Biochemist: An aspartate sits on a strand of our target, beside a lysine and near helices bearing aromatic side chains. The protein is pyridoxine/pyridoxamine 5'-phosphate oxidase from Saprospiraceae, and the binder is a nanobody, numbered sequentially along its chain.

Target: MNFLLESTVLADPINQFGLWLQEAYDAGDKMANTMVLSTVDAENIPSSRIVLLKDAHQNGFTFFTNYNSNKAKSLNQNKYASLLFFWKDLERQVMVVGKVNKLSKEESAAYFDTRPRDSQLASWASNQSEVIADRDQLDASFFYYQKKFETVAHIPMPDHWGGYILVPSSIEFWQGRENRLNDRLLFTSEDGKWILNRLSP

Starting nanobody: QVQLVESGGGLVQAGGSLRLSCAASGFEVSRYAMYWYRQAPGKEREWVAAIWSIGGLTEYADSVKGRFTISRDNAKNTVYLQMNSLKPEDTAVYYCYVYDNRSYWGQGTQVTVSA

Structure prediction before any mutation:
């Protein structure tokens, strides 16, 4: 069991997150970049869903989605969100809270280019969270775009697909320990600097 | 100012190898996703490889998987593209790319693979 200590934690919480993410991959979690995105709509109703972290860097945490989805509609009304990572076998959790901004079309297109071709086609075919008649309607839409782009080497990014970046205001690291005396280290962003505090379990 | 300078292109026979370099300035390559693109004559630019800012994770276009390797050397602030088992279809100008508030492209380096 690893301890989470103020004396050994990295000063930059993005780097500390990267270390824990890599340790989760090394421990055999092939889906370590899986996270729960929690959003709040205009009526203060929270909702959550699984999304994949694409990258984390000094500017924040990036993920991609359909801009017409319910999560995107909530983010248009309330920019605040949380990201929750849970690595069960390591008894670790990370919670990131912050403001979400859309990525530019240019940056989103670069990420879109890296997606497998069938995923690119699915992005064209899907209006996530909309009511559709049946599965056959979805399959027909996918087939339509498959044929439309059949001879096209570069599939362009659809207008309704793109990225978000969450700019963190706080990042909490949680390490399970015996007797529920868990380590909780909270980084808070204040005036461009990270302030570290230990929280009671 | 962000600058990207590619080098290492040239003429090589099919089956050969080249290593491209992208020397970066104005930012740290370890903190951004870095990309290689290529453009063959008369064709649209296409994505080739990416290296993400965390974990050293890499992704490749299907056409180059298993033959090309993207890497970076943080001490030299440089990104590499090792290209093995080259085919005539790999003939293109290769560009290094980063997004930092806007897109930045290198000038490109020509790779020509002869049959």
């Amino acid at each position: 069991m690893n301890f989470l200590l103020e004396s050994t934690v990295l000063a930059d919480p993005i780097n500390q997150f990267g270390l824990w993410l890599q340790e989760a991959y090394d421990a055999g979690d092939k889906m370590a970049n899986t996270m729960v995105l929690s959003t709040v709509d205009a009526e203060n109703i929270p909702s959550s869903r699984i999304v994949l972290l694409k990258d984390a860097h000094q500017n924040g945490f990036t993920f991609f989605t359909n801009y017409n989805s319910n999560k995107a509609k909530s983010l248009n009304q309330n920019k605040y969100a949380s990201l929750l990572f849970f690595w069960k076998d390591l008894e670790r959790q990370v919670m990131v809270v912050g403001k979400v901004n859309k990525l530019s079309k240019e940056e989103s297109a670069a990420y879109f280019d890296t997606r497998p071709r069938d995923s690119q086609l699915a992005s064209w075919a899907s209006n996530q969270s909309e009511v559709i008649a049946d599965r056959d309607q979805l399959d027909a839409s996918f087939f339509y775009y498959q044929k439309k782009f059949e001879t096209v080497a570069h599939i362009p990014m659809p207008d309704h697909w793109g990225g978000y970046i969450l700019v963190p205001s706080s990042i909490e690291f949680w390490q399970g320990r015996e007797n529920r005396l868990n380590d909780r280290l909270l980084f808070t962003s204040e005036d461009g600097k990270w302030i570290l505090n230990r929280l009671s379990p | 100012q962000v600058q990207l300078v590619e080098s290492g292109g040239g003429l090589v026979q099919a089956g050969g190898s080249l290593r491209l370099s992208c020397a970066a300035s104005g930012f740290e390559v370890s903190r951004y996703a870095m990309y290689w693109y290529r453009q063959a004559p008369g064709k649209e630019r296409e994505w080739v490889a990416a290296i993400w800012s965390i974990g050293g994770l890499t992704e490749y276009a299907d056409s180059v998987k298993g033959r090309f390797t993207i890497s970076r050397d943080n001490a030299k602030n440089t990104v590499y593209l090792q290209m093995n088992s080259l085919k005539p279809e790999d003939t293109a100008v290769y560009y290094c790319y980063v997004y930092d508030n806007r897109s930045y492209w290198g000038q490109g380096t020509q790779v020509t693979v002869s049959a």

Structural biologist: The structures and binding effects are all computed, so experiments could tell a different story. That aspartate is the target's Asp55, which meets the nanobody's CDR2. CDR1, CDR3 and the framework reach target residues between Ser104 and Thr114.

Biochemist: Would adopting p.Trp52Phe + p.Gly55Leu improve on the start?

Structural biologist: Yes, a predicted improvement, and it becomes the working design. In CDR2, Phe52 keeps tryptophan's contacts with target Lys54, Asp55, Tyr111 and Thr114. Gly55 only grazed target Gln22, whereas leucine covers Gly18, Leu21, Gln22 and Tyr25 along that helix. Burying this surface may outweigh losing binder Tyr32's hydrogen bond and Leu57's packing, though neither change is isolated.

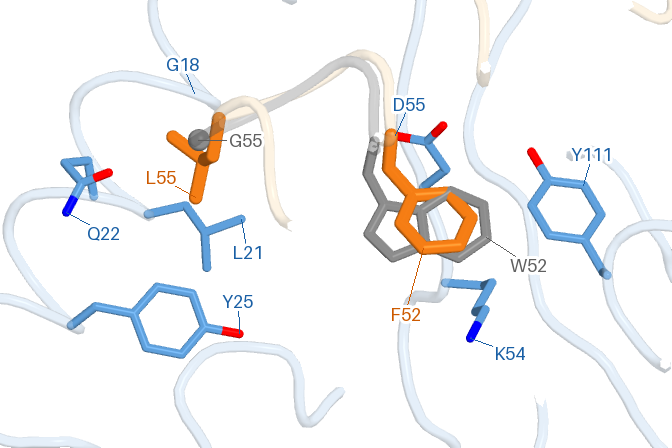
Changes p.Trp52Phe + p.Gly55Leu near target Leu21, Tyr25 and Tyr111, with old side chains gray, new ones orange and target residues blue. In every panel, a dashed line is a polar contact in that particular model; the text goes by what most predictions agree on, which may be fewer bonds.

Biochemist: Can p.Ala33Ile + p.Ser103Arg out-bind the working design?

Structural biologist: No, it is predicted to fall far short. Position 33, in CDR1, trades target Tyr111 for Asp55, and binder Phe52 loses target Thr114. Arg103 in CDR3 lies against target Glu106, which serine only brushed. Isoleucine may crowd a space suited to alanine.

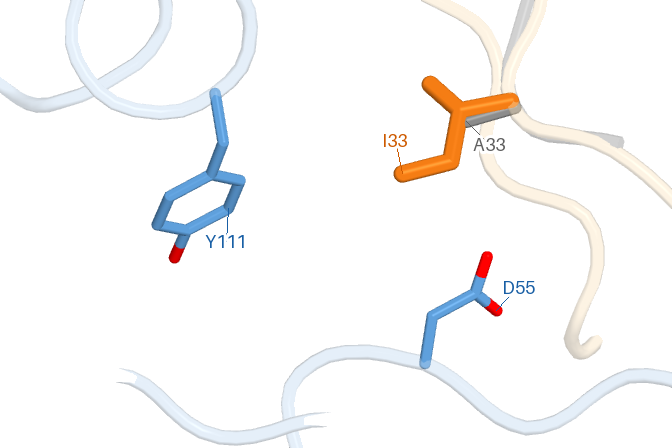
Change p.Ala33Ile beside target Asp55 and Tyr111.

Biochemist: After p.Ser53Tyr + p.Leu57Tyr + p.Tyr97Ile, how well does it bind?

Structural biologist: Much less well, by prediction. Tyr53 reaches target Asn15 and His57 but gives up serine's side-chain hydrogen bond to Asp55 and its bond to the Ala56 backbone. Tyr57 finds no lasting partner, and Ile97 in CDR3 loses target Ala110. The blame could be shared.

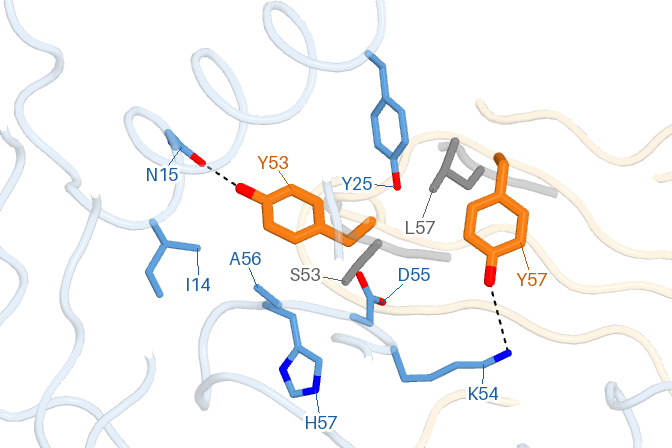
Changes p.Ser53Tyr + p.Leu57Tyr around target Asn15, Tyr25, Asp55 and His57.

Biochemist: Verdict on p.Ala33Asp + p.Ile54Thr + p.Tyr99Leu?

Structural biologist: Strongly detrimental in the prediction, with no reliable placement on the target. Ala33 had touched target Tyr111, Ile54 target Phe17, and Tyr99 target Ser104, Glu106 and Glu107. Added polarity at the first two and a lost ring at the third could each hurt.

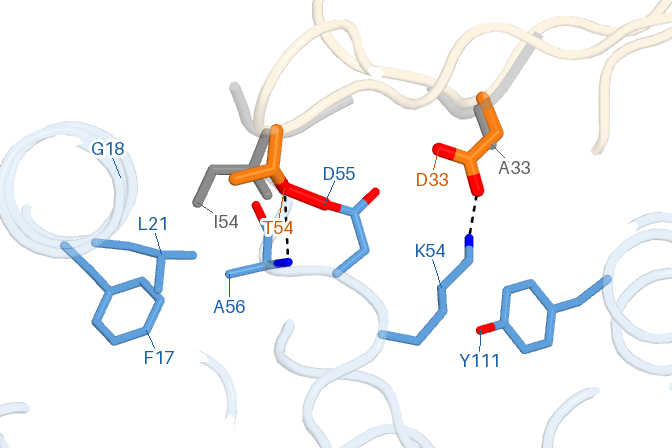
Changes p.Ile54Thr + p.Ala33Asp near target Phe17, Asp55 and Tyr111.

Biochemist: Does p.Phe52Ala improve or worsen binding?

Structural biologist: It greatly worsens predicted binding, leaving the complex uncertain. The ring spanned the target's strand at Lys54 and Asp55 and its helix at Tyr111 and Thr114. A methyl group presumably cannot fill that gap.

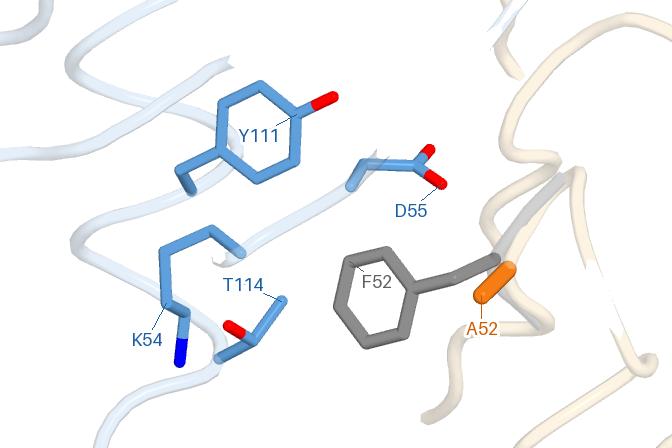
Change p.Phe52Ala amid target Lys54, Asp55, Tyr111 and Thr114.

Biochemist: Would switching to p.Leu57Arg help?

Structural biologist: Yes, a predicted improvement, and it carries forward. This CDR2 leucine hardly reached target Tyr25, while arginine hydrogen-bonds to the backbone of target Lys54. That bond seems worth the nearby like charge and the loss of binder Ser53's bond to target Ala56.

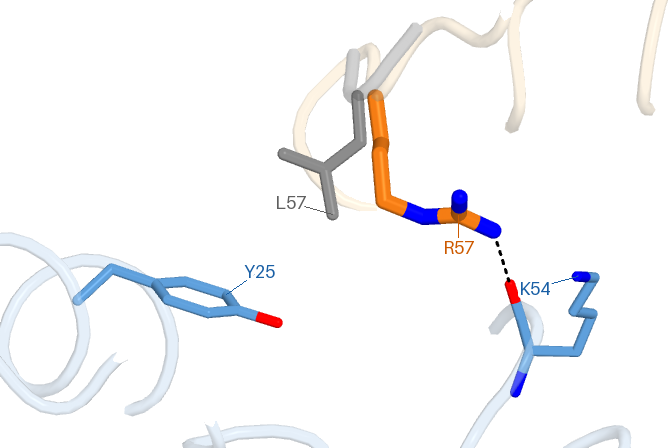
Change p.Leu57Arg near target Tyr25 and Lys54.

Biochemist: Can p.Tyr35Gln + p.Ser53Gly + p.Glu59Val beat the working design?

Structural biologist: No, it is predicted to fall far behind, without a dependable binding mode. The mutant removes the CDR1 ring resting on target Ala110 and Thr114, and glycine may loosen CDR2 beside target Asp55. Binder Glu59 had only skimmed target Thr114.

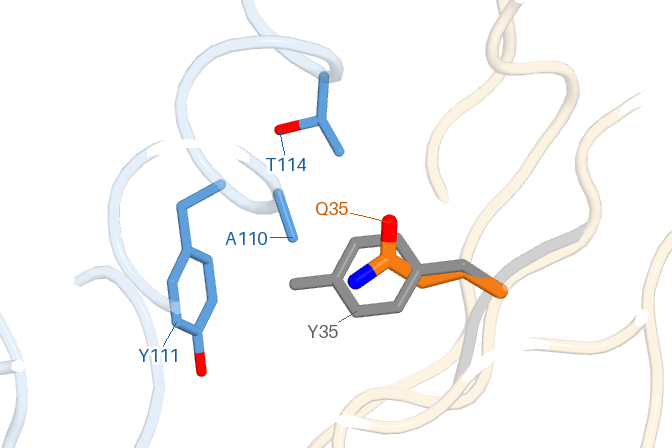
Change p.Tyr35Gln, laid onto the earlier design's pose, with target Ala110, Tyr111 and Thr114.

Biochemist: How does it bind after p.Ser53Ala + p.Arg102Lys?

Structural biologist: Probably about as well, by prediction, so the working design stays. Ala53 keeps the backbone hydrogen bond to target Asp55 and the contact with His57, suggesting the hydroxyl is dispensable. Either basic residue at CDR3 position 102 scarcely meets target Glu106.

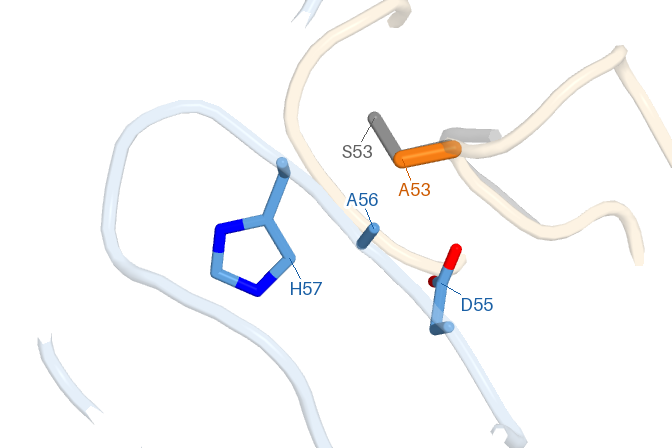
Change p.Ser53Ala beside target Asp55, Ala56 and His57.

Biochemist: Your verdict on p.Tyr35Gly?

Structural biologist: Predicted to be highly detrimental. Glycine leaves target Ala110 and Thr114 without their tyrosine partner. Binder Tyr99 picks up Ala110 but loses its hydrogen bond to target Ser104, so the ring at 35 may also hold neighbouring contacts in place.

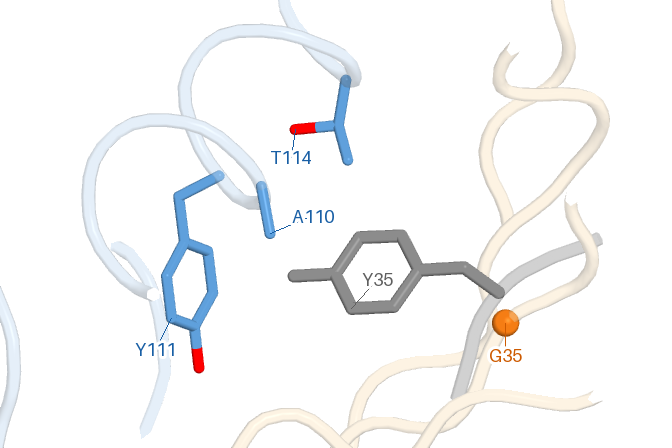
Change p.Tyr35Gly opposite target Ala110, Tyr111 and Thr114.

Biochemist: Is p.Ser53Gln + p.Ile54Lys + p.Arg102Lys better or worse for binding?

Structural biologist: Far worse, as modelled. Gln53 adds a hydrogen bond to target His57, and Lys102 remains peripheral. Lys54 turns toward target Ile14 and Asn15, abandoning isoleucine's contacts with Phe17, Leu21 and Ala56 and its backbone bond to Asp55. That hydrophobic patch probably suits a charge poorly.

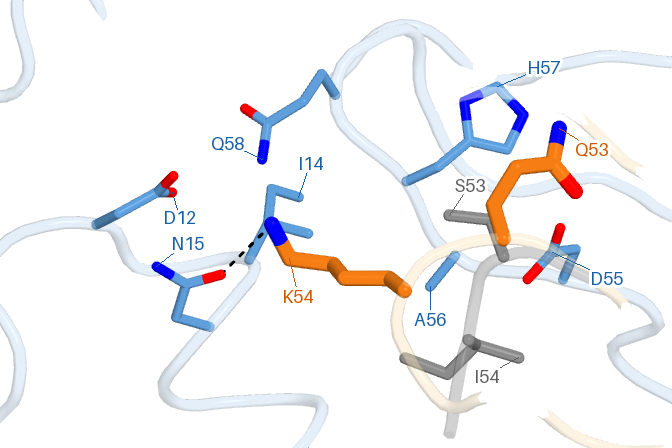
Changes p.Ile54Lys + p.Ser53Gln near target Ile14, Asn15, Asp55 and His57.

Biochemist: Would p.Ile54Val + p.Tyr97Phe + p.Tyr99Pro be a step up?

Structural biologist: No, a large predicted setback. Val54 keeps the backbone bond to target Asp55 but no longer reaches Phe17 or Leu21. Phe97 still meets target Ala110, while Pro99 loses target Ser104 and Glu106. Either shortened side chain could be responsible.

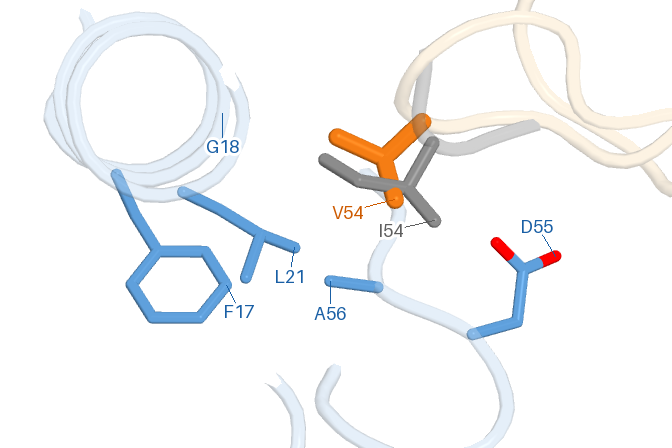
Change p.Ile54Val near target Phe17, Leu21, Asp55 and Ala56.

Biochemist: Can p.Arg31Asn + p.Tyr32His + p.Ser53Ala outdo the working design?

Structural biologist: Yes, it is predicted to, and all three changes carry forward. In CDR1, Asn31 adds a hydrogen bond to target Gln58, which arginine merely lay against. Position 32 has no stable contact either way, and Ala53 preserves serine's contacts. Binder Arg57 also escapes the nearby charge of target Lys54. The new bond plausibly helps, but is not tested alone.

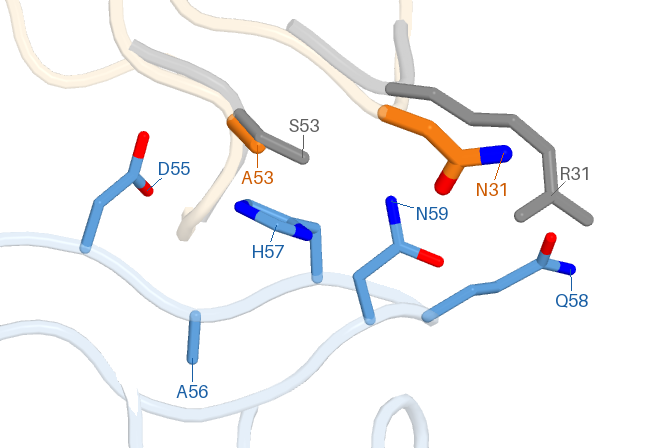
Changes p.Ser53Ala + p.Arg31Asn along target Asp55, His57 and Gln58.

Biochemist: How is binding after p.Ala33Val + p.Tyr35Arg?

Structural biologist: Predicted to be weaker. Val33 touches target Tyr111, where alanine now only grazes Asp55. Arg35 contacts target Ala110 and hydrogen-bonds to its backbone, but loses Thr114. A flexible, charged chain may replace a flat ring only partly.

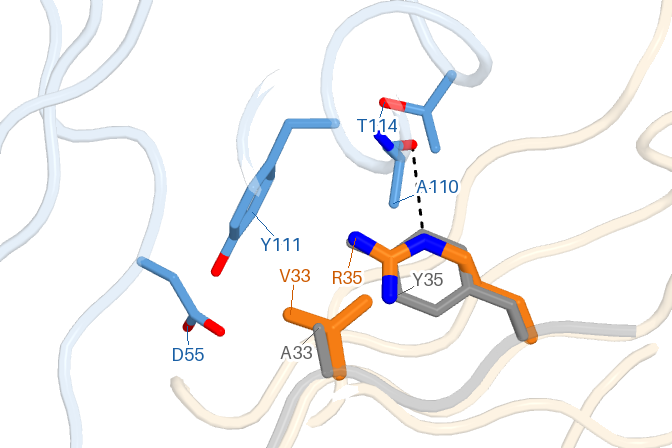
Changes p.Tyr35Arg + p.Ala33Val near target Ala110, Tyr111 and Thr114.

Biochemist: And the verdict on p.Ala53His?

Structural biologist: Detrimental, by prediction. Histidine retains alanine's contacts with target Asp55 and His57 and adds a hydrogen bond to the Ala56 backbone. The contacts don't explain the loss, though bulk may be costly here.

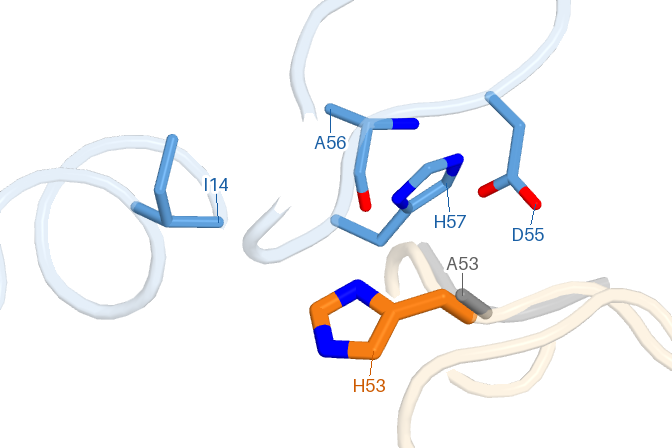
Change p.Ala53His beside target Asp55, Ala56 and His57.

Biochemist: Does p.Phe52Val + p.Arg57Thr help or harm binding?

Structural biologist: It does great harm in the prediction. Val52 keeps target Asp55 but loses Tyr111, and Thr57 lacks arginine's bond to target Lys54. Binder Ile54 also slips off target Phe17 and Leu21, suggesting CDR2 sits differently.

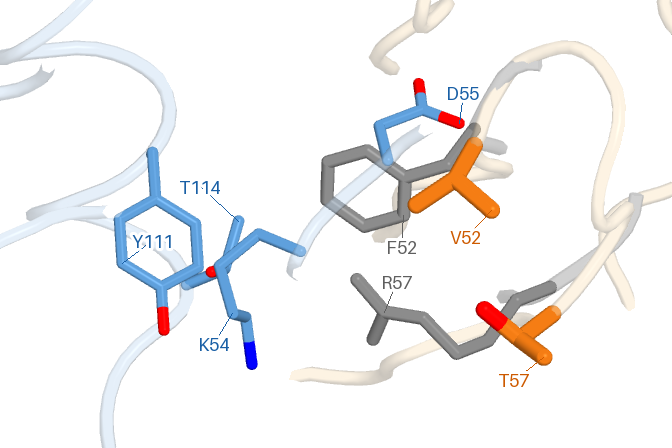
Changes p.Phe52Val + p.Arg57Thr near target Lys54, Asp55 and Tyr111.

Biochemist: Would trading the working design for p.Ala33Asn + p.Leu55Ile pay off?

Structural biologist: No, a major predicted setback. Asn33 gains a hydrogen bond to target Asp55, while Ile55 keeps target Leu21, Gln22 and Tyr25 but loses Gly18. Crowding at 33 or isoleucine's different branching might matter, but these modest contact shifts hardly explain the size.

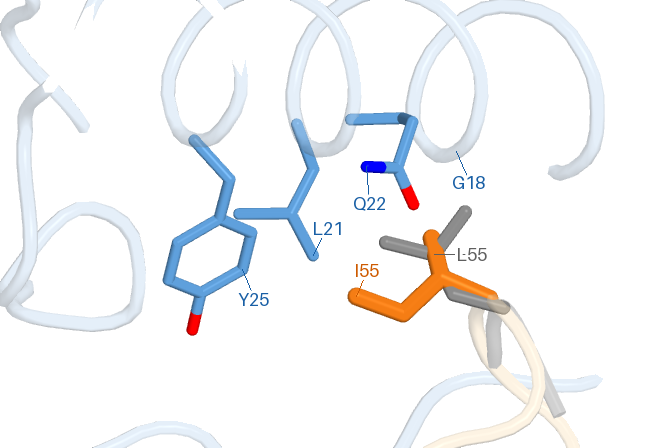
Change p.Leu55Ile against target Gly18, Leu21, Gln22 and Tyr25.

Biochemist: Can p.Tyr35Asp bind more tightly than the working design?

Structural biologist: No, its predicted binding is far weaker. Aspartate loses target Ala110 and only brushes Thr114. A short, charged side chain probably covers this helical surface poorly.

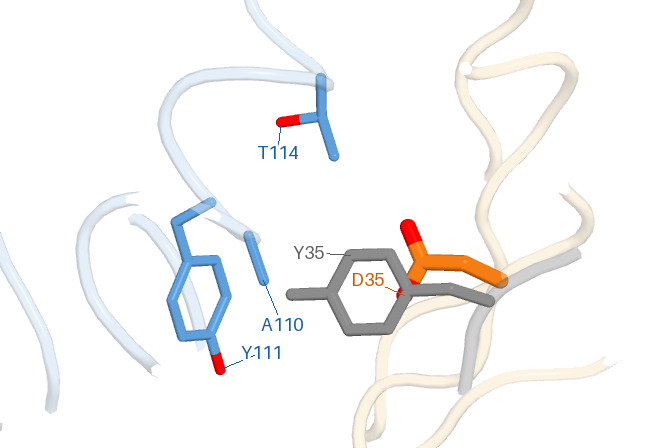
Change p.Tyr35Asp opposite target Ala110, Tyr111 and Thr114.

Biochemist: Which design comes out best?

Structural biologist: The one combining p.Arg31Asn + p.Tyr32His + p.Trp52Phe + p.Ser53Ala + p.Gly55Leu + p.Leu57Arg. It has a confidently modelled interface and far better predicted binding than the start.

Final nanobody: QVQLVESGGGLVQAGGSLRLSCAASGFEVSNHAMYWYRQAPGKEREWVAAIFAILGRTEYADSVKGRFTISRDNAKNTVYLQMNSLKPEDTAVYYCYVYDNRSYWGQGTQVTVSA

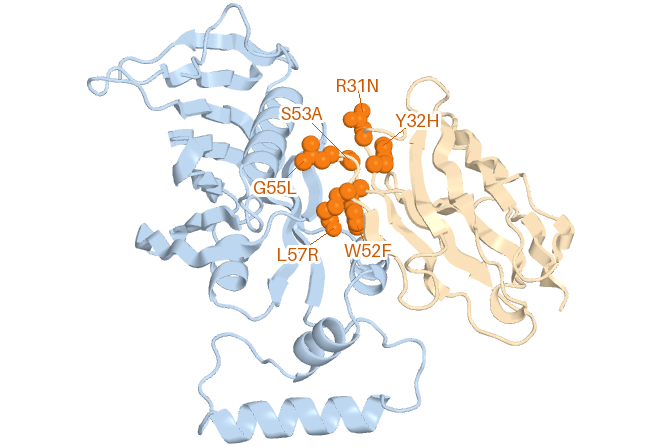
The whole final complex, with the target pale blue, the binder pale orange and side chains differing from the start as orange spheres.

Biochemist: What does this target want from a binder?

Structural biologist: The predictions favor aromatic rings at binder positions 52, against target Tyr111, and 35, over Ala110 and Thr114. Single changes support both. Evidence from combined changes points to hydrophobic Ile54 and Leu55 for the target helix spanning Phe17 to Tyr25, and Tyr99 for Ser104 to Glu107. Framework Tyr37 and Trp47 meet target Asp113, but go untested.

Around that core, they favor backbone hydrogen bonds from binder positions 53 and 54 to target Asp55, Arg57 reaching the target's Lys54 backbone, and possibly Asn31 at Gln58. Binder positions 33 and 53 appear best kept small. Avoid stripping the rings, putting charge on the hydrophobic patch, or assuming an extra hydrogen bond will pay for a poorer fit.